Q: The target is the NEAT domain of Staphylococcus aureus iron-regulated surface determinant protein C: ADSGTLNYEVYKYNTNDTSIANDYFNKPAKYIKKNGKLYVQITVNHSHWITGMSIEGHKENIISKNTAKDERTSEFEVSKLNGKIDGKIDVYIDEKVNGKPFKYDHHYNITYKFNGPTDVAG

The starting binder is an antibody Fv: VH: QVQLQQSGPRLVRPSQTLSLTCAISGDSDSTLLYFWSWIRQSPSRGLEWLGRTSLVDLSANKYAVSVESRITVNPDTSRNQFTLQLNSVTPEDTALYYCARAEYTFMTYRPFDYWGQGTLVTVSS VL: QSALTQPASVSGSPGQSITISCTGTSSDILRMSKVHWYQQHPDKAPKVLLYEVSKRASGVSSRFSGSKSGNTASLTISGLQAEDQADYHCQSVTRSSLLVFGGGTKLTVL

This is the structural model for those sequences.
Amino acid sequence: ADSGTLNYEVYKYNTNDTSIANDYFNKPAKYIKKNGKLYVQITVNHSHWITGMSIEGHKENIISKNTAKDERTSEFEVSKLNGKIDGKIDVYIDEKVNGKPFKYDHHYNITYKFNGPTDVAG
Amino acid sequence: QVQLQQSGPRLVRPSQTLSLTCAISGDSDSTLLYFWSWIRQSPSRGLEWLGRTSLVDLSANKYAVSVESRITVNPDTSRNQFTLQLNSVTPEDTALYYCARAEYTFMTYRPFDYWGQGTLVTVSS
Amino acid sequence: QSALTQPASVSGSPGQSITISCTGTSSDILRMSKVHWYQQHPDKAPKVLLYEVSKRASGVSSRFSGSKSGNTASLTISGLQAEDQADYHCQSVTRSSLLVFGGGTKLTVL
Repeated sequence: ADSGTLNYEVYKYNTNDTSIANDYFNKPAKYIKKNGKLYVQITVNHSHWITGMSIEGHKENIISKNTAKDERTSEFEVSKLNGKIDGKIDVYIDEKVNGKPFKYDHHYNITYKFNGPTDVAG
Repeated sequence: QVQLQQSGPRLVRPSQTLSLTCAISGDSDSTLLYFWSWIRQSPSRGLEWLGRTSLVDLSANKYAVSVESRITVNPDTSRNQFTLQLNSVTPEDTALYYCARAEYTFMTYRPFDYWGQGTLVTVSS
Repeated sequence: QSALTQPASVSGSPGQSITISCTGTSSDILRMSKVHWYQQHPDKAPKVLLYEVSKRASGVSSRFSGSKSGNTASLTISGLQAEDQADYHCQSVTRSSLLVFGGGTKLTVL
């Protein structure tokens, strides 16, 4: 099939350990095969905090936003739909908490563990 | 240095709501994220994590499956505090209740580094 | 019943080494590489000893060490001392980011 759903989990970089970041990634993802290439479509919550994402060096292509839920869906070219693939996320928060400034500005390496169909090769 | 000071009633009748408050004083690092949790302890079940909130992300609440239908943990950023409400209590909810802080990164959940003094809550007629 | 199993009690004599185990009951649910250990003396709140299996919290003696093999994390206390008599708790996290404590182990120093 040229598209379908894709189960996945986000791990702490280079481990089999679920990352807390995983809570910000809605499940399942979708996959699409087009123009001879494999793509995944991933929806994140807390979209205003997660200011950038990449998978295998490919920066996200934002394909939709849901402002009411603070969500966005981004598309990425990937080499495979089954196994571990490294990526990055940027987390930036600049808010006042109880009248005091709060600033969180971090860039994380992460590992995606995709559990897609093995018969859809990239 | 951070201190957690608990308050609330120590005796609650069955079927009522248990309500506790945890007041936070001292400096938390304004560049780090923290979860604020309620944890209880009883001889029969040991330590039992009940749920958590964030004072930064008001949608970050999570609750233990065993209590999720009865529990609310409310952040109160203006008073630098958070509360526990546990509805429809039974004598099996009798326990020593703690509030506790844990730093988190988007990669991992750190251990609970500061705890309140504990509040022994008895549920009986 | 806890998803993390600890022995209810362990004992040792001063100077000996003892090990307290913490075993997850389902590897599909718990991440044992995120195990934390706490020490709790009577009438006190728990205090962190080790985090992420083997990292010592600030100020914790090197007599406390941690390891993991498969679905079991272990806390080892070498050179056992009278003040080590306490309750010891392990803690992990599920894939859904729910926190779980073990049942606790009472260590008696004889």

Where do they meet?

A: The heavy chain (HC) covers a largely hydrophobic target surface including Ile20, Tyr24, Trp49, Phe102, Tyr104 and Tyr108. The light chain (LC) meets a polar patch around Glu9, Asp17 and Thr18. Binder residues carry HC or LC, unprefixed residues are the target's, and numbering is sequential along each chain. All structures and binding effects here are computed, not measured.

Q: With the start as the reference, what does isoleucine in place of HC Val56 do?

A: Predicted affinity is essentially unchanged, so the reference stays. Both side chains rest against Trp49 and Phe102. Isoleucine also reaches Val97, but elsewhere HC Arg52 loses its salt bridge to Asp23.

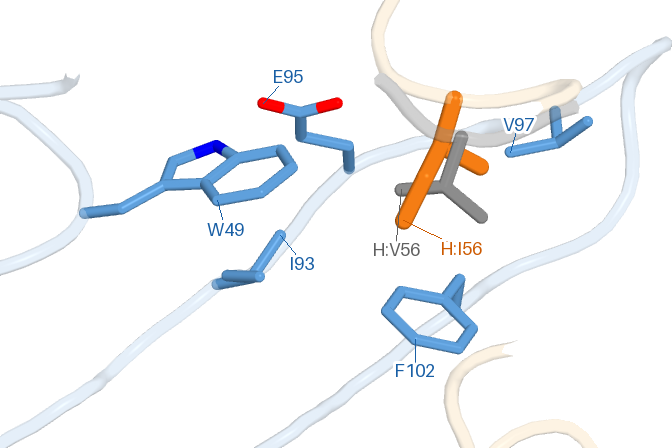
Isoleucine (orange) in place of HC Val56 (gray), with target residues including Trp49, Val97 and Phe102 in blue. The close-ups each come from a single predicted structure, whose polar contacts are dashed; a bond that most other predictions lack is treated as absent in the text.

Q: What about valine in place of HC Leu33, with methionine in place of LC Ser33?

A: Predicted affinity decreases sharply, and both are dropped. The leucine lies against Phe102 and Tyr104, and the serine hydrogen-bonds to Asp17. The mutant cannot be placed reliably on the target, and either substitution could be responsible.

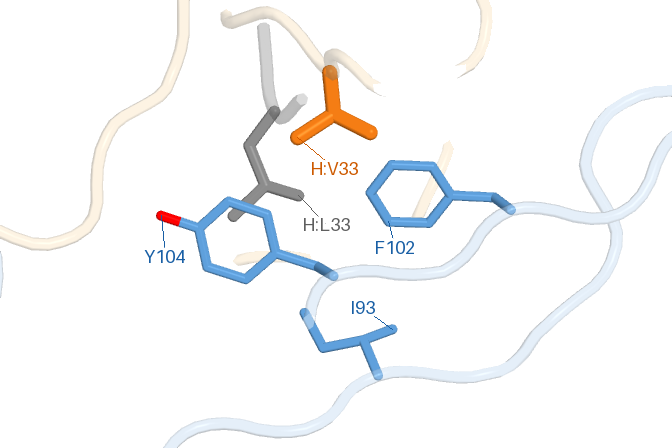
Valine in place of HC Leu33, near Ile93, Phe102 and Tyr104.

Q: And leucine in place of HC Phe106?

A: The predicted effect is neutral, and phenylalanine stays. Its ring sits among Ala21, Tyr24, Val91, Tyr104 and Tyr108. Leucine keeps Ala21 and Tyr108 and adds Ile20, which HC Phe35 now touches too, perhaps compensating for the lost packing.

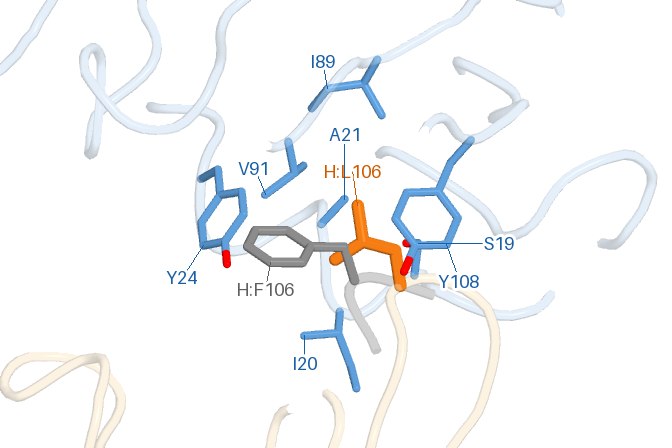
Leucine in place of HC Phe106, near Ile20, Ala21, Tyr24 and Tyr108.

Q: How does arginine in place of HC Leu33 fare?

A: It is expected to reduce affinity greatly and is not kept. No dependable bound structure emerges. A charged side chain probably suits the aromatic surface of Phe102 and Tyr104 much less well than leucine.

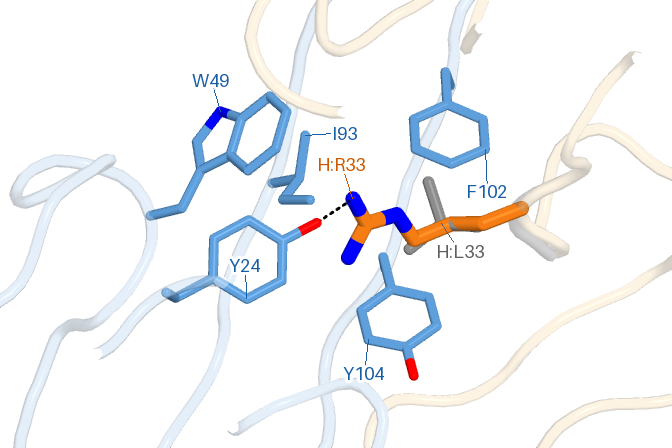
Arginine in place of HC Leu33, near Trp49, Phe102 and Tyr104.

Q: And histidine in place of LC Arg31?

A: Predicted affinity increases greatly, and this mutant becomes the reference. Arginine's salt bridge to Glu9 and hydrogen bond to the Asn16 backbone disappear. Histidine retains the contacts with Asp17 and Thr18 and adds a hydrogen bond to the Thr18 backbone, while HC Asp57 gains one to Tyr24. This loop may accommodate a compact residue more easily than a long, charged one.

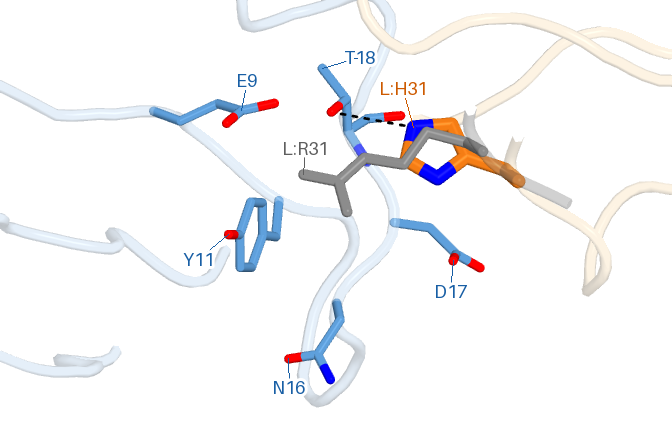
Histidine in place of LC Arg31, near Glu9, Asn16, Asp17 and Thr18.

Q: What of leucine in place of HC Phe106, with asparagine in place of LC Ser33?

A: The pair is predicted to destabilize the complex severely and is discarded. Leucine keeps the ring's packing partners, but HC Met107 loses its backbone hydrogen bond to Ile20. Serine's hydrogen bond to Asp17 gives way to one from the asparagine backbone. Leucine alone is neutral in the starting design, which casts suspicion on asparagine, although the backgrounds differ.

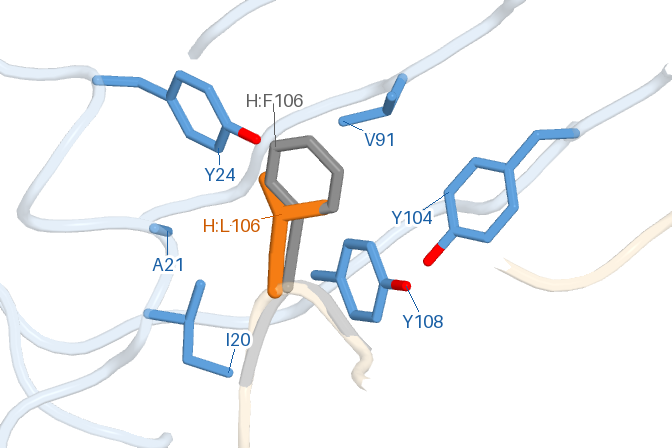
Leucine in place of HC Phe106, near Tyr24, Val91, Tyr104 and Tyr108.

Q: And aspartate in place of HC Thr108, with isoleucine in place of HC Tyr109?

A: This mutant is expected to enhance affinity, and both substitutions carry forward. The old residues only graze Ile20. Aspartate now forms a salt bridge with Lys12, and isoleucine settles against Ile20. Charge pairing and hydrophobic packing may both help, but their contributions cannot be separated.

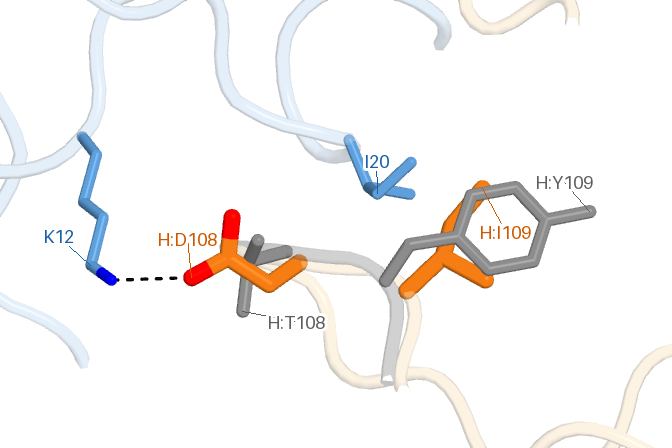
Aspartate in place of HC Thr108 and isoleucine in place of HC Tyr109, near Lys12 and Ile20.

Q: How about phenylalanine in place of HC Leu55, with tyrosine in place of LC His31?

A: The mutant is inferior by the score, so the reference holds. Phenylalanine, like leucine, merely brushes Val97. Tyrosine preserves most of histidine's contacts but lacks a hydrogen bond to Asp17 seen in this reference. Its bulk may be unwelcome, though neither substitution is isolated.

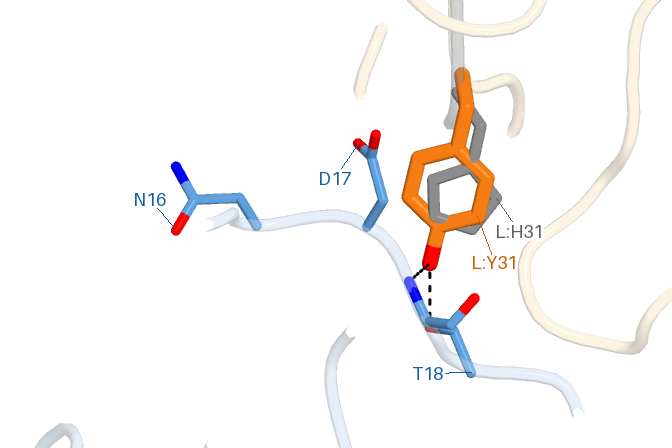
Tyrosine in place of LC His31, near Asn16, Asp17 and Thr18.

Q: What does lysine in place of HC Leu32 do?

A: The predicted effect is slightly positive, making this the reference. Leucine skims Phe102, and lysine skims both Phe102 and Tyr104, which explains little. The benefit may be indirect, since HC Val56 now meets Val97, HC Thr77 leans on Asn98, and LC Ser97 hydrogen-bonds to Asp23.

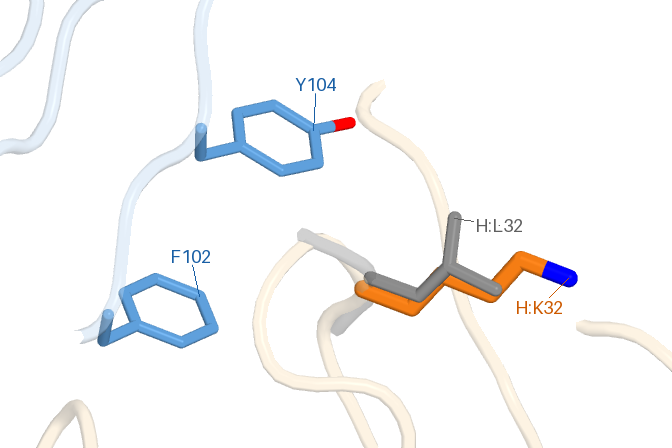
Lysine in place of HC Leu32, near Phe102 and Tyr104.

Q: And alanine in place of LC His31?

A: Predicted affinity hardly moves, and histidine stays. Alanine gives up the packing against Asp17 and Thr18 and the hydrogen bonds to Thr18, making no lasting contact. Histidine's earlier advantage therefore probably owes more to removing arginine than to its own bonds.

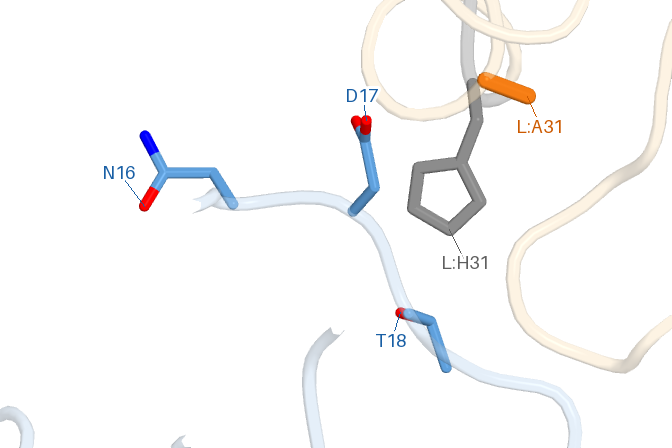
Alanine in place of LC His31, near Asn16, Asp17 and Thr18.

Q: What about isoleucine in place of HC Val56, with valine in place of LC Ile29?

A: The mutant is about level by the score, and neither is kept. At HC position 56, either residue touches Trp49, Val97 and Phe102, so the extra carbon finds no new partner. LC position 29 has no persistent target contact before or after.

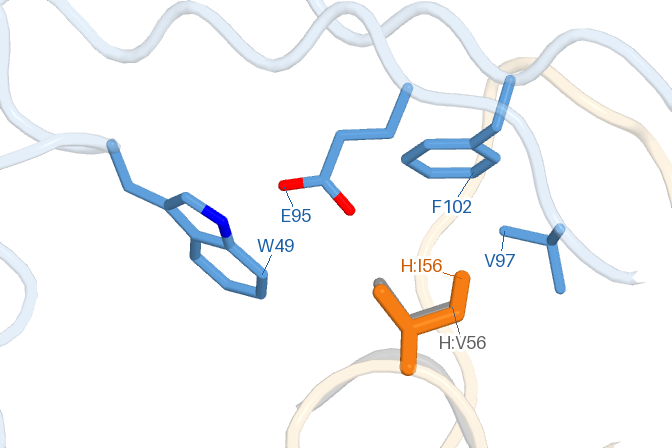
Isoleucine in place of HC Val56, near Trp49, Val97 and Phe102.

Q: And tyrosine in place of HC Ser59?

A: Affinity is expected to stay similar, so serine remains. Its hydrogen bond to His46 becomes a glancing contact. Elsewhere HC Arg52 gains a salt bridge to Asp23 while HC Asp27 loses one to Lys100, so the changes may cancel.

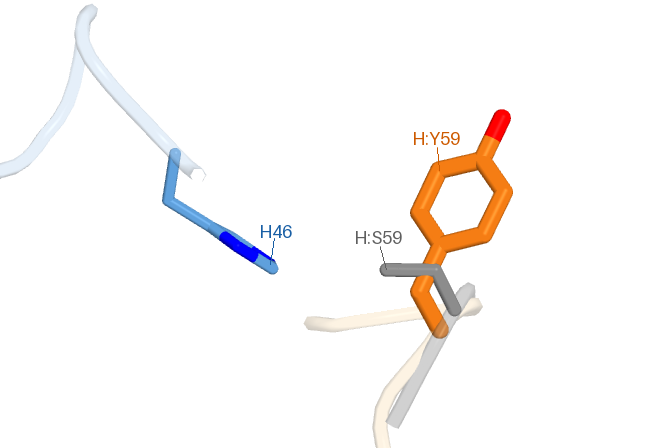
Tyrosine in place of HC Ser59, beside His46.

Q: How does phenylalanine in place of LC Arg95 fare?

A: The predicted effect is negligible, and the reference is retained. The salt bridge to Glu9 goes, and the ring only lightly touches Asn16 and Thr18. That charge pair appears dispensable, as exposed salt bridges often are.

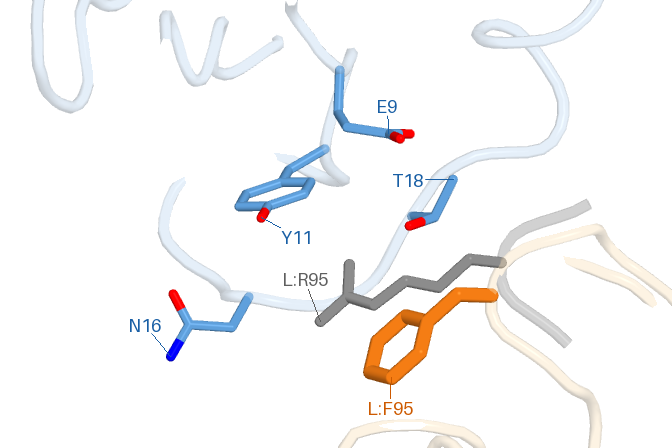
Phenylalanine in place of LC Arg95, near Glu9, Asn16 and Thr18.

Q: And valine in place of HC Met107?

A: The complex is predicted to be about as stable, and methionine stays. It contacts Lys12, Ser19, Tyr108 and Ile110, with a backbone hydrogen bond to Ile20. Valine packs only against Tyr108, and its backbone bonds to Ser19. New packing nearby, including HC Thr105 against Tyr108, may make up the difference.

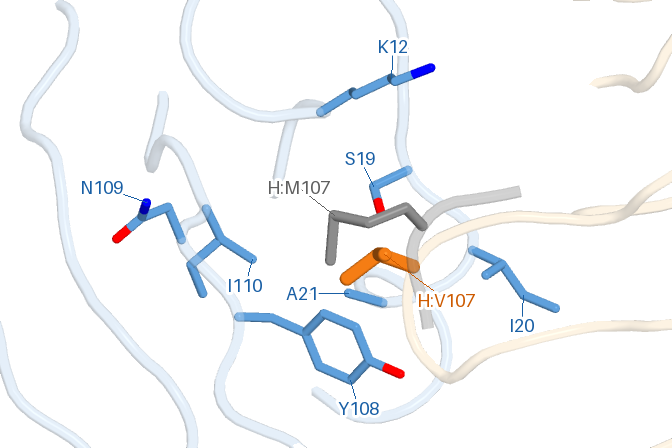
Valine in place of HC Met107, near Lys12, Ser19, Tyr108 and Ile110.

Q: Which design is best overall?

A: The best has histidine in place of LC Arg31, aspartate in place of HC Thr108, isoleucine in place of HC Tyr109 and lysine in place of HC Leu32. Its predicted affinity is far above the start's, and its interface is modelled with confidence.

Its sequence is: VH: QVQLQQSGPRLVRPSQTLSLTCAISGDSDSTKLYFWSWIRQSPSRGLEWLGRTSLVDLSANKYAVSVESRITVNPDTSRNQFTLQLNSVTPEDTALYYCARAEYTFMDIRPFDYWGQGTLVTVSS VL: QSALTQPASVSGSPGQSITISCTGTSSDILHMSKVHWYQQHPDKAPKVLLYEVSKRASGVSSRFSGSKSGNTASLTISGLQAEDQADYHCQSVTRSSLLVFGGGTKLTVL

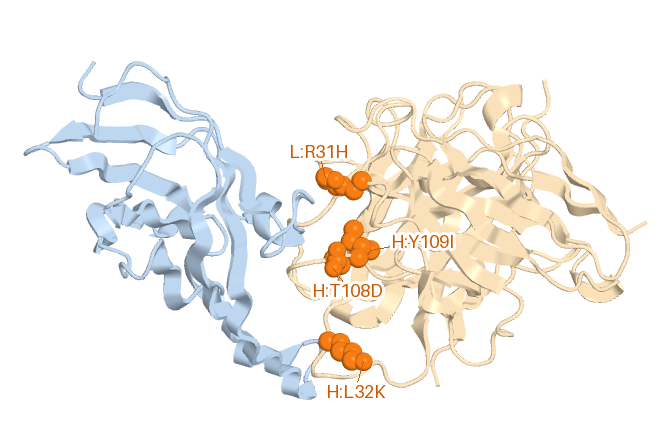
The whole final complex, with the target pale blue, the binder pale orange and side chains that differ from the start as orange spheres.

Q: What does this target want from a binder?

A: The predictions favor hydrophobic side chains on its aromatic surface: HC Leu33 against Phe102 and Tyr104, valine or isoleucine at HC position 56 against Trp49, and HC Phe106 and HC Met107 around Tyr108, with their backbones bonded to Ile20. Those last positions can each tolerate a smaller hydrophobic residue. The predictions also favor, as a pair, acidic HC Asp108 facing Lys12 and aliphatic HC Ile109 on Ile20, and slightly prefer lysine at HC position 32.

Beside Asp17 and Thr18, they favor histidine or alanine over arginine at LC position 31, while salt bridges to Glu9 seem to add little. They argue against arginine at HC position 33. Keeping LC Ser33 also looks prudent, since both mutants that replace it lose much predicted affinity, although each carries another substitution.